# Side-chain swaps in a minibinder against a Myxococcia nucleotidyltransferase domain protein

The target is a polymerase beta nucleotidyltransferase domain-containing protein from Myxococcia.

Target sequence: MDLEPARDRILREVSAVAVIYLFGSAARDDLHASSDVDLAFLADRPLDPVARFALQERIAGDLHRDVDLVDLRTASTVMRVQVIVGGQILFERDPAERALFEASALGAYARLNEARRDILEDVRRSGRVHG

Starting binder sequence: DDDDDIDELIERMEEMILMLLLSDDEDQQAKAVRLNKMIEILEVLKAIKSGDEDGEKGKIIKRHIKRKLRRMRRRNHDEQFEEPYREIMKLIDQ

Co-folded model of the target and the binder:
Amino acid sequence: MDLEPARDRILREVSAVAVIYLFGSAARDDLHASSDVDLAFLADRPLDPVARFALQERIAGDLHRDVDLVDLRTASTVMRVQVIVGGQILFERDPAERALFEASALGAYARLNEARRDILEDVRRSGRVHG
Amino acid sequence: DDDDDIDELIERMEEMILMLLLSDDEDQQAKAVRLNKMIEILEVLKAIKSGDEDGEKGKIIKRHIKRKLRRMRRRNHDEQFEEPYREIMKLIDQ
Repeated sequence: MDLEPARDRILREVSAVAVIYLFGSAARDDLHASSDVDLAFLADRPLDPVARFALQERIAGDLHRDVDLVDLRTASTVMRVQVIVGGQILFERDPAERALFEASALGAYARLNEARRDILEDVRRSGRVHG
Repeated sequence: DDDDDIDELIERMEEMILMLLLSDDEDQQAKAVRLNKMIEILEVLKAIKSGDEDGEKGKIIKRHIKRKLRRMRRRNHDEQFEEPYREIMKLIDQ
């Protein structure tokens, strides 16, 4: 699949893009032809959610496939890690900047895992989720 | 208040995601990703309602969201998504 149209559109429509990733099944070279194309970007500022959705739909038009577009500036810790661990880099402005973003995201995930362990301990003691 | 309803649904879905990620199972992790995609849709809906988009633009975006949700449901038969799907559809029609 040619992803240059998607990369180029993101670079045209989003200001100050630092990184673009392909992730999910398309990044794993999945044989499932009906799979969505999962894309993520990091920019200096978050994109308005409506603008992000509109951009997503325009990219879907470019690729003739369903697209899920993730704004890493506002994404959850879980989503950031899924993108970083499983993704291919389609564009990076500065490899050092990307490495700092990835290190920060992995650190946040480690802290989330610690909090998750604490929640499970509370559930076992009380028999209730969130206490 | 519609924003409180959306936030409440997001919180429930985040709780579901945390439980799914307790397993190192690849299938459970894929389910967590799909729930995150639905949360992103809820953030768009929240932005539309906050802007009070009663005009044609808001209606067009809501139609695209419904179409996207129907495609997601068609491709995913997990019962974990049926309640979030119904709740999001209900919130769109409010």

Every structure and binding outcome described here is computed rather than measured.

## 1. Design with E15H, L18F, K37Q and R75E

Once these swaps are adopted, the binder is predicted to hold the target far more loosely than the starting design, which remains the running best. Binder K37 in helix 2 forms salt bridges with target D38 and D68, whereas glutamine offers D68 only a hydrogen bond and packing. In helix 3, R75 pairs with target D36 and D66, and its replacement puts a negative charge beside D36. These electrostatic losses probably outweigh the new packing of F18 against target R116 and I119.

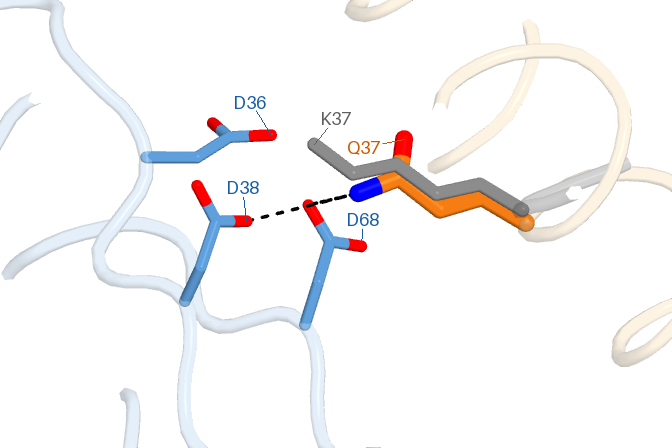
K37Q near target D36, D38 and D68, with the old side chain gray, the new one orange and target residues blue. Dashes in these pictures mark polar contacts in a single prediction; the text counts only contacts that most of the models share.

## 2. Design with A47E and R71E

This variant is predicted to bind far less strongly than the running best, and it cannot be placed reliably on the target. Binder A47 originally grazes the nonpolar target residues P49 and V50, while R71 pairs with target D66. Glutamate plausibly suits neither setting.

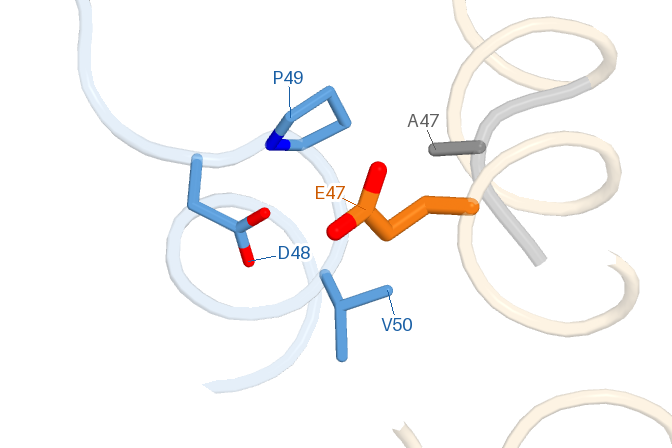
A47E beside target D48, P49 and V50.

## 3. Design with V33F, E40K, K68Q and R71L

With these swaps installed, the model predicts a far inferior binder in a shifted pose. Q68 and L71 give up salt bridges to target D68 and D66, and binder K37 exchanges its acidic partners for target D36. K40 now pairs with target D68, and F33 trades target M79 for F23, but these new contacts apparently do not compensate.

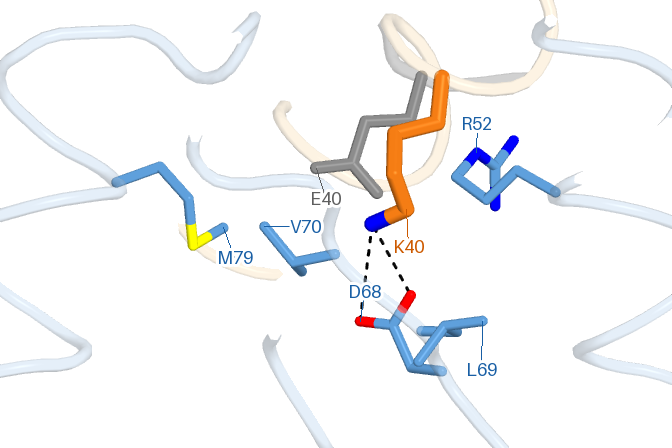
E40K among target R52, D68, V70 and M79.

## 4. Design with L18A, Q29E, E40G and E43P

Once this variant is adopted, the binder is expected to bind about as before, so the swaps are not retained. All the original side chains lie at the margin of the interface, which may explain the tolerance. G40 makes a backbone hydrogen bond to target R52 and P43 rests against target P49, while E29 only brushes target Q82 and Y109.

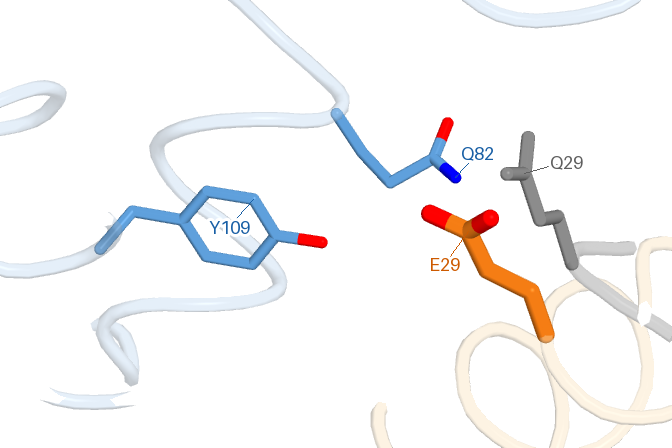
Q29E near target Q82 and Y109.

## 5. Design with E15A, L21F, E40K and V44E

The predictions suggest that this variant binds far less strongly than the running best, with no dependable binding geometry. Binder V44 in helix 2 normally sits against target P49, V50 and F53. Placing a carboxylate on this hydrophobic patch is a likely cost, although it cannot be separated from the other swaps.

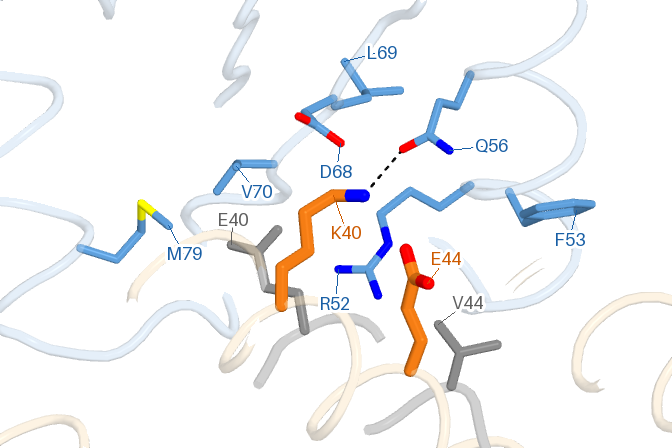
E40K and V44E with target R52, F53, D68 and V70.

## 6. Design with L18I, L22V, E40W and V44L

With these swaps installed, the design is predicted to be an inferior binder. W40 spreads over target D68, V70 and M79, but the pose moves. L44 misses target V50, binder I65 leaves target F53, and L21 loses its backbone hydrogen bond to target R116. The added bulk in helix 2 may displace the surrounding contacts.

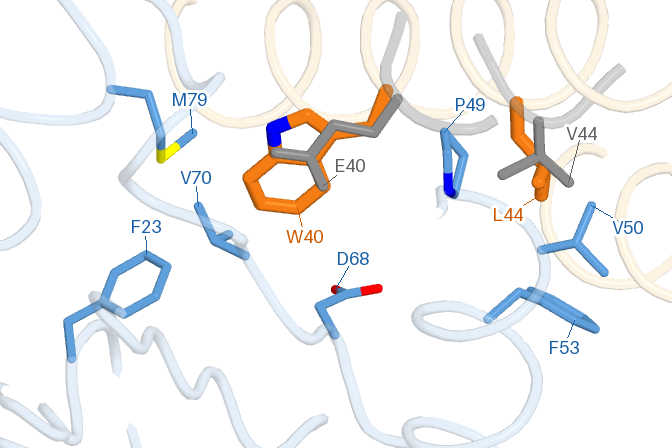
V44L and E40W with target P49, V50, F53, D68 and M79.

## 7. Design with L21Y and H64V

Once these swaps are made, predicted binding is essentially unchanged, and the starting design stays. Tyrosine in the loop after helix 1 keeps target V78 and reaches Y109 and L112, but lacks the backbone hydrogen bond to R116. V64 lies against target F53 and E57, while binder V44 loses target V50. Gains and losses appear to cancel.

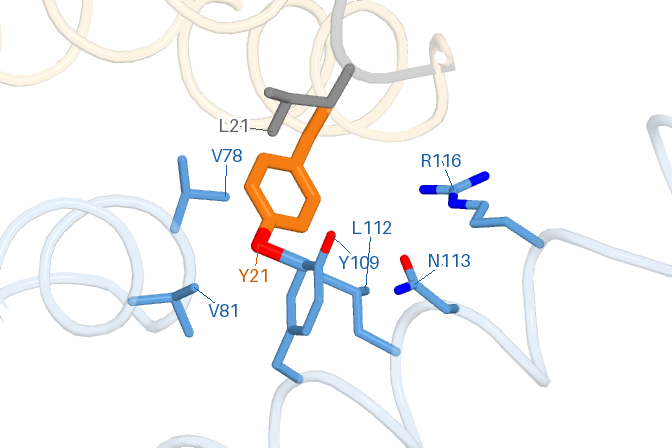
L21Y near target V78, Y109, L112 and R116.

## 8. Design with L22M and N36D

This variant is predicted to bind more strongly and becomes the running best, carrying both swaps forward. The flexible methionine at loop position 22 retains target R116 and L120 and adds I119. Binder D36 in helix 2 keeps the hydrogen bond to target S76, and a carboxylate may accept it more effectively than an amide. Either swap could account for the gain.

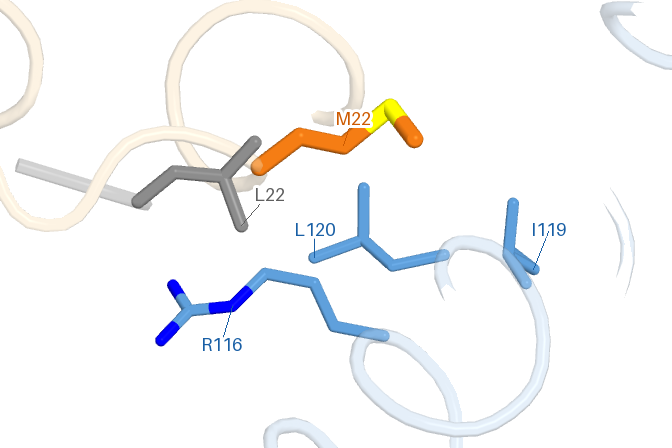
L22M against target R116, I119 and L120.

## 9. Design with L21Q and K37M

With these swaps installed, the binder is expected to be inferior to the running best. Q21 preserves the contacts with target V78 and R116, although binder D24 loses its salt bridge to R116. M37 touches target D68 and M79 as lysine does, but cannot form salt bridges with D38 and D68. This suggests that position 37 needs charge as well as shape.

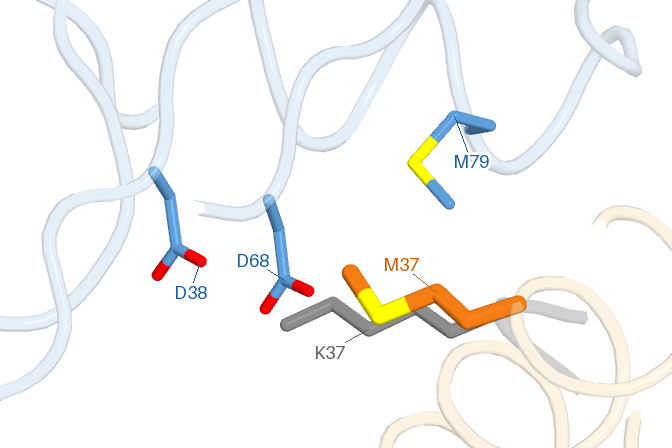
K37M beside target D38, D68 and M79.

## 10. Design with L21Q, E40D, E43D and I61L

Once this variant is adopted, the binder is predicted to bind much as before, and the running best is kept. The shortened acids remain peripheral, and L61 contacts target V50 in place of F53. Q21 again preserves the loop's contacts with target V78 and R116. Its tolerance here points toward K37M as the liability in design 9.

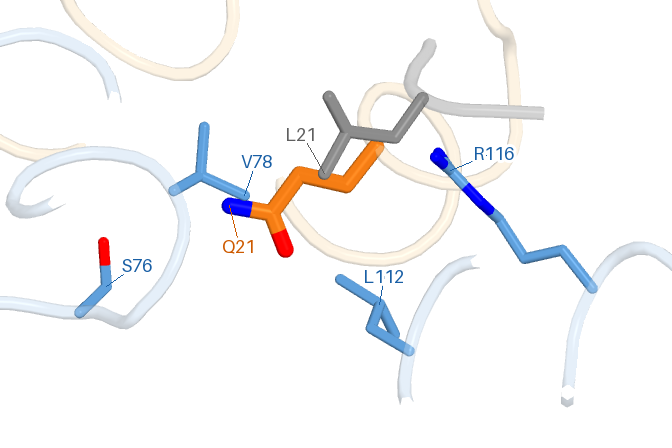
L21Q near target S76, V78, L112 and R116.

## 11. Design with V33L, E40A, I61V and H64G

The model indicates that this variant binds more strongly, and it becomes the running best with all its swaps. L33 in helix 2 meets target M79 and Q82, as valine does, perhaps more snugly. A40 removes an acid from the vicinity of the target's acidic patch. V61 keeps target F53, whereas G64 barely reaches it and gives up a hydrogen bond to target E57. The contacts alone do not explain the gain.

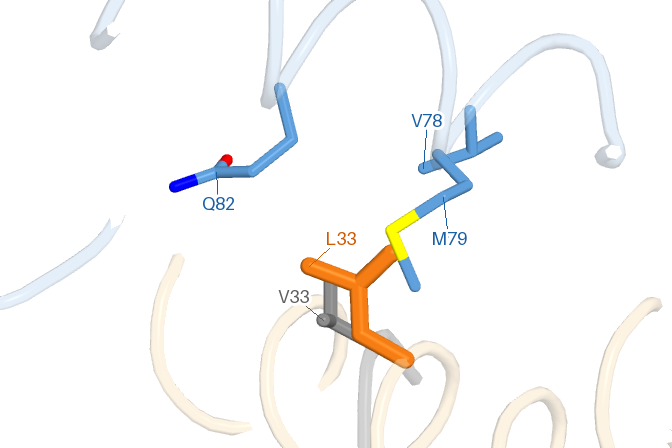
V33L against target V78, M79 and Q82.

## 12. Design with Q29W, A40D, I48V and I65M

With these swaps installed, an inferior binder is predicted. W29 lies against target V78, V81 and Y109 and hydrogen-bonds to Q82, and D40 pairs with target R52. However, binder L21, K37 and V44 lose their packing against target V78, D68 and V50, respectively. The new contacts seem to come at the expense of established ones.

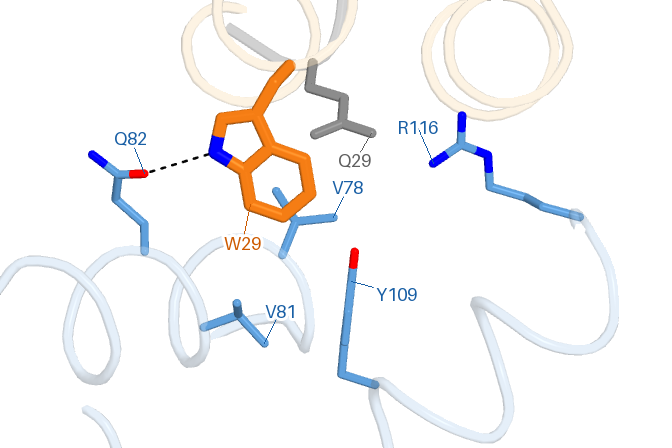
Q29W among target V78, V81, Q82 and Y109.

## 13. Design with L21A, K37R, A40Y and K57M

Once these swaps are adopted, the binder is predicted to bind far more loosely. R37 keeps the salt bridges to target D38 and D68, but A21 loses target V78. Y40 settles against target P49, R52 and F53, while binder V44 loses target V50 and R75 loses target D66. As in design 6, a large ring at position 40 may disturb the fit.

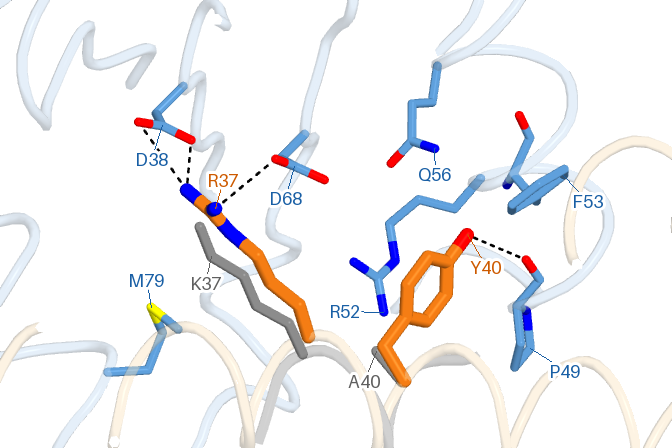
K37R and A40Y with target D38, P49, R52, F53 and D68.

## 14. Design with L21A, L33F, I65W and R71Y

This variant is expected to bind far less strongly than the running best, and its placement is uncertain. Aromatic rings replace the aliphatic side chains facing target M79, Q82 and F53, and tyrosine removes the charge that pairs with target D66. Crowding and the lost salt bridge are both plausible causes.

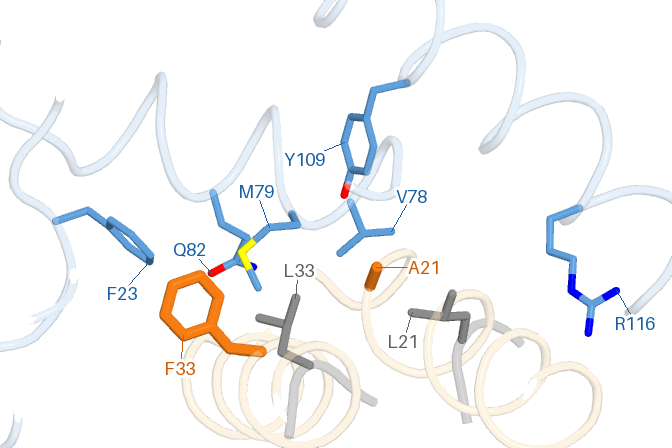
L33F and L21A near target F23, V78, M79 and Q82.

## 15. Design with L33F, D36E, V44L and R71E

With these swaps installed, the design is modelled as an inferior binder. F33 extends to target F23 and D38, E36 retains target S76, and L44 still covers target P49, V50 and F53. The clearest loss is the salt bridge from position 71 to target D66. Binder R67 takes up that partner, apparently without restoring the predicted binding.

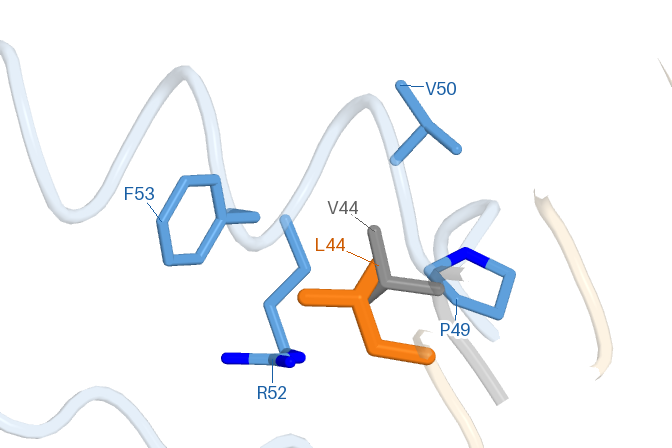
V44L against target P49, V50 and F53.

## 16. Design with L21E, M22E, L33V and R75K

Once this variant is adopted, predicted binding stays about level, and the running best is unchanged. E21 keeps target V78 and gains a salt bridge to R116, while V33 retains target M79 and Q82. K75 loses the hydrogen bond to the backbone of target S34 but still pairs with D36 and D66. Together with design 1, this suggests that positive charge matters most at position 75.

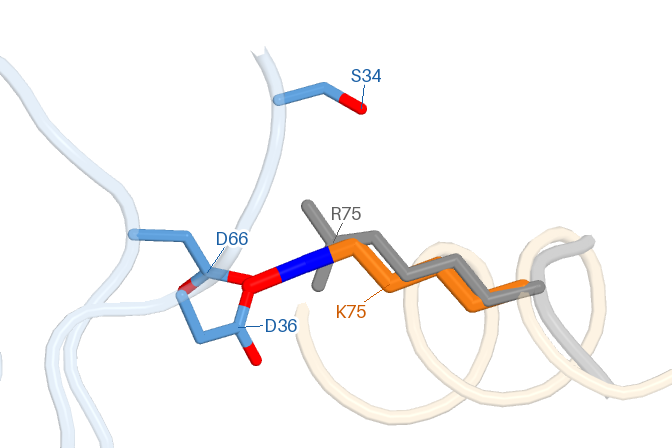
R75K beside target S34, D36 and D66.

## 17. Design with K37Y, V44I, A47V and I65A

This variant is predicted to bind far less strongly than the running best and yields no trustworthy arrangement of the complex. Tyrosine cannot supply the positive charge that meets target D38 and D68. The other swaps reshape the surface facing target P49, V50 and F53, so both regions may suffer.

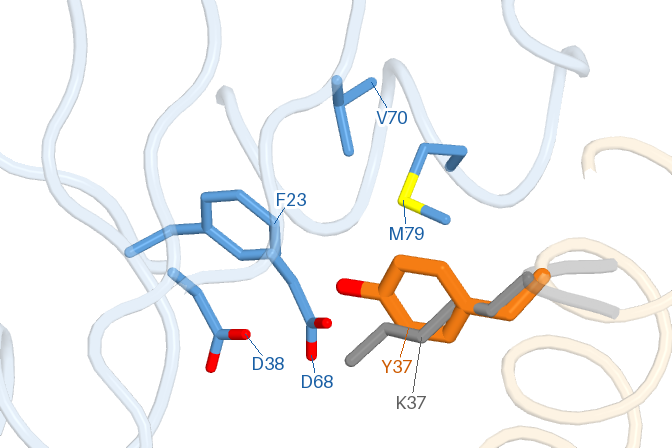
K37Y near target F23, D38, D68 and M79.

## 18. Design with L21Y, A47L, I48F and R71K

With these swaps installed, a far inferior binder is predicted. Y21 reaches target Y109, L47 and F48 press against target V50, and K71 pairs with target D36 and D66. Binder R75 loses D66, but R67 gains it. These contacts offer little explanation for so large a decline, although crowding near target V50 is possible.

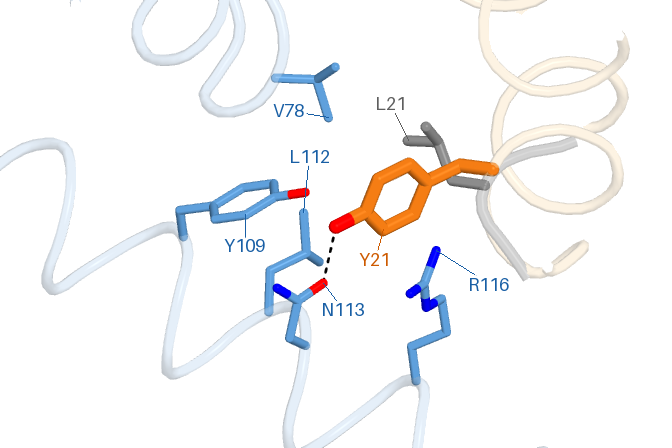
L21Y with target V78, Y109 and R116.

## 19. Design with D3V, L21A, M22R and Q29I

Once these swaps are adopted, the binder is predicted to bind more tightly, making this the running best. I29 in helix 2 rests against target Q82, where glutamine has no stable contact. A21 retains target V78, R22 only skims target R116, and V3 makes no lasting contact. Binder D36 gains a hydrogen bond to the backbone of target S76, and binder E43 and E53 meet target P49 and V50. Closer seating of helix 2 may outweigh the lost contacts of V61 with target F53 and R75 with target D66, but no single swap can be credited.

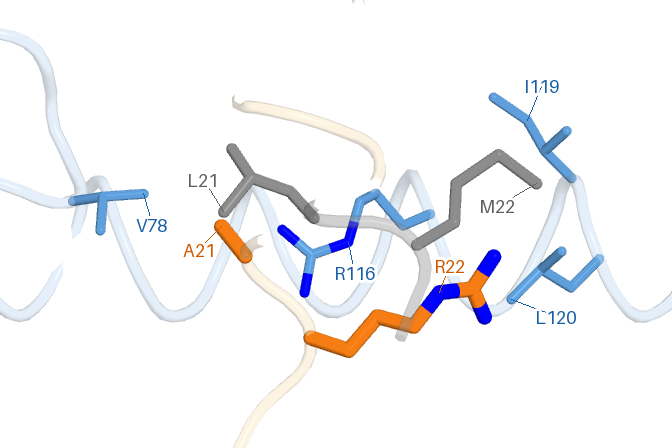
L21A and M22R near target V78, R116, I119 and L120.

## What the predictions favor at this interface

The best design overall is design 19, which builds on designs 8 and 11. It has a confidently modelled interface and is predicted to bind far better than the starting design.

Final binder sequence: DDVDDIDELIERMEEMILMLARSDDEDQIAKALRLDKMIAILEVLKAIKSGDEDGEKGKIVKRGIKRKLRRMRRRNHDEQFEEPYREIMKLIDQ

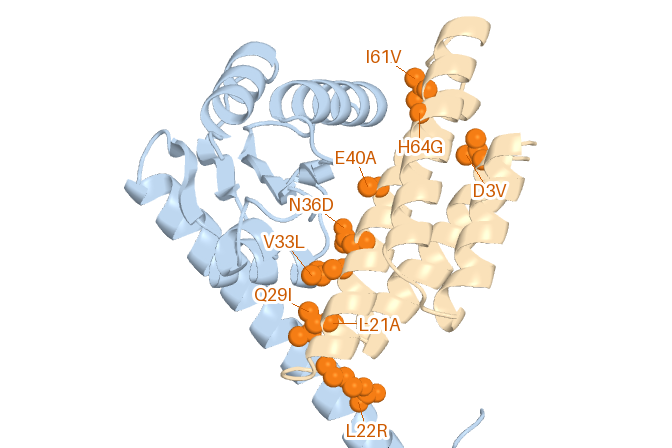
The final complex, with the target pale blue, the binder pale orange and side chains that differ from the start as orange spheres.

The predictions favor positive charge at binder positions 37, 68, 71 and 75, facing target D36, D38, D66 and D68. Every design that neutralizes or reverses one of these charges fares worse, although always alongside other swaps. Lysine is tolerated at 75, while K37 and R71 are best left as they are.

They also favor moderately sized aliphatic side chains: V44 and I65 on the target patch formed by P49, V50 and F53, and I29 and L33 along target V78, M79 and Q82. Binder D36 supplies a short hydrogen-bond acceptor for target S76. Loop positions 21 and 22 accept varied chemistry, whereas position 40 does best with alanine.

The choices to avoid are acids at binder positions 44, 47, 71 and 75, phenylalanine at 33, lysine or large rings at 40, and anything larger than alanine at 47. Each appears only in designs with weaker predicted binding, even where the new side chain adds contacts of its own.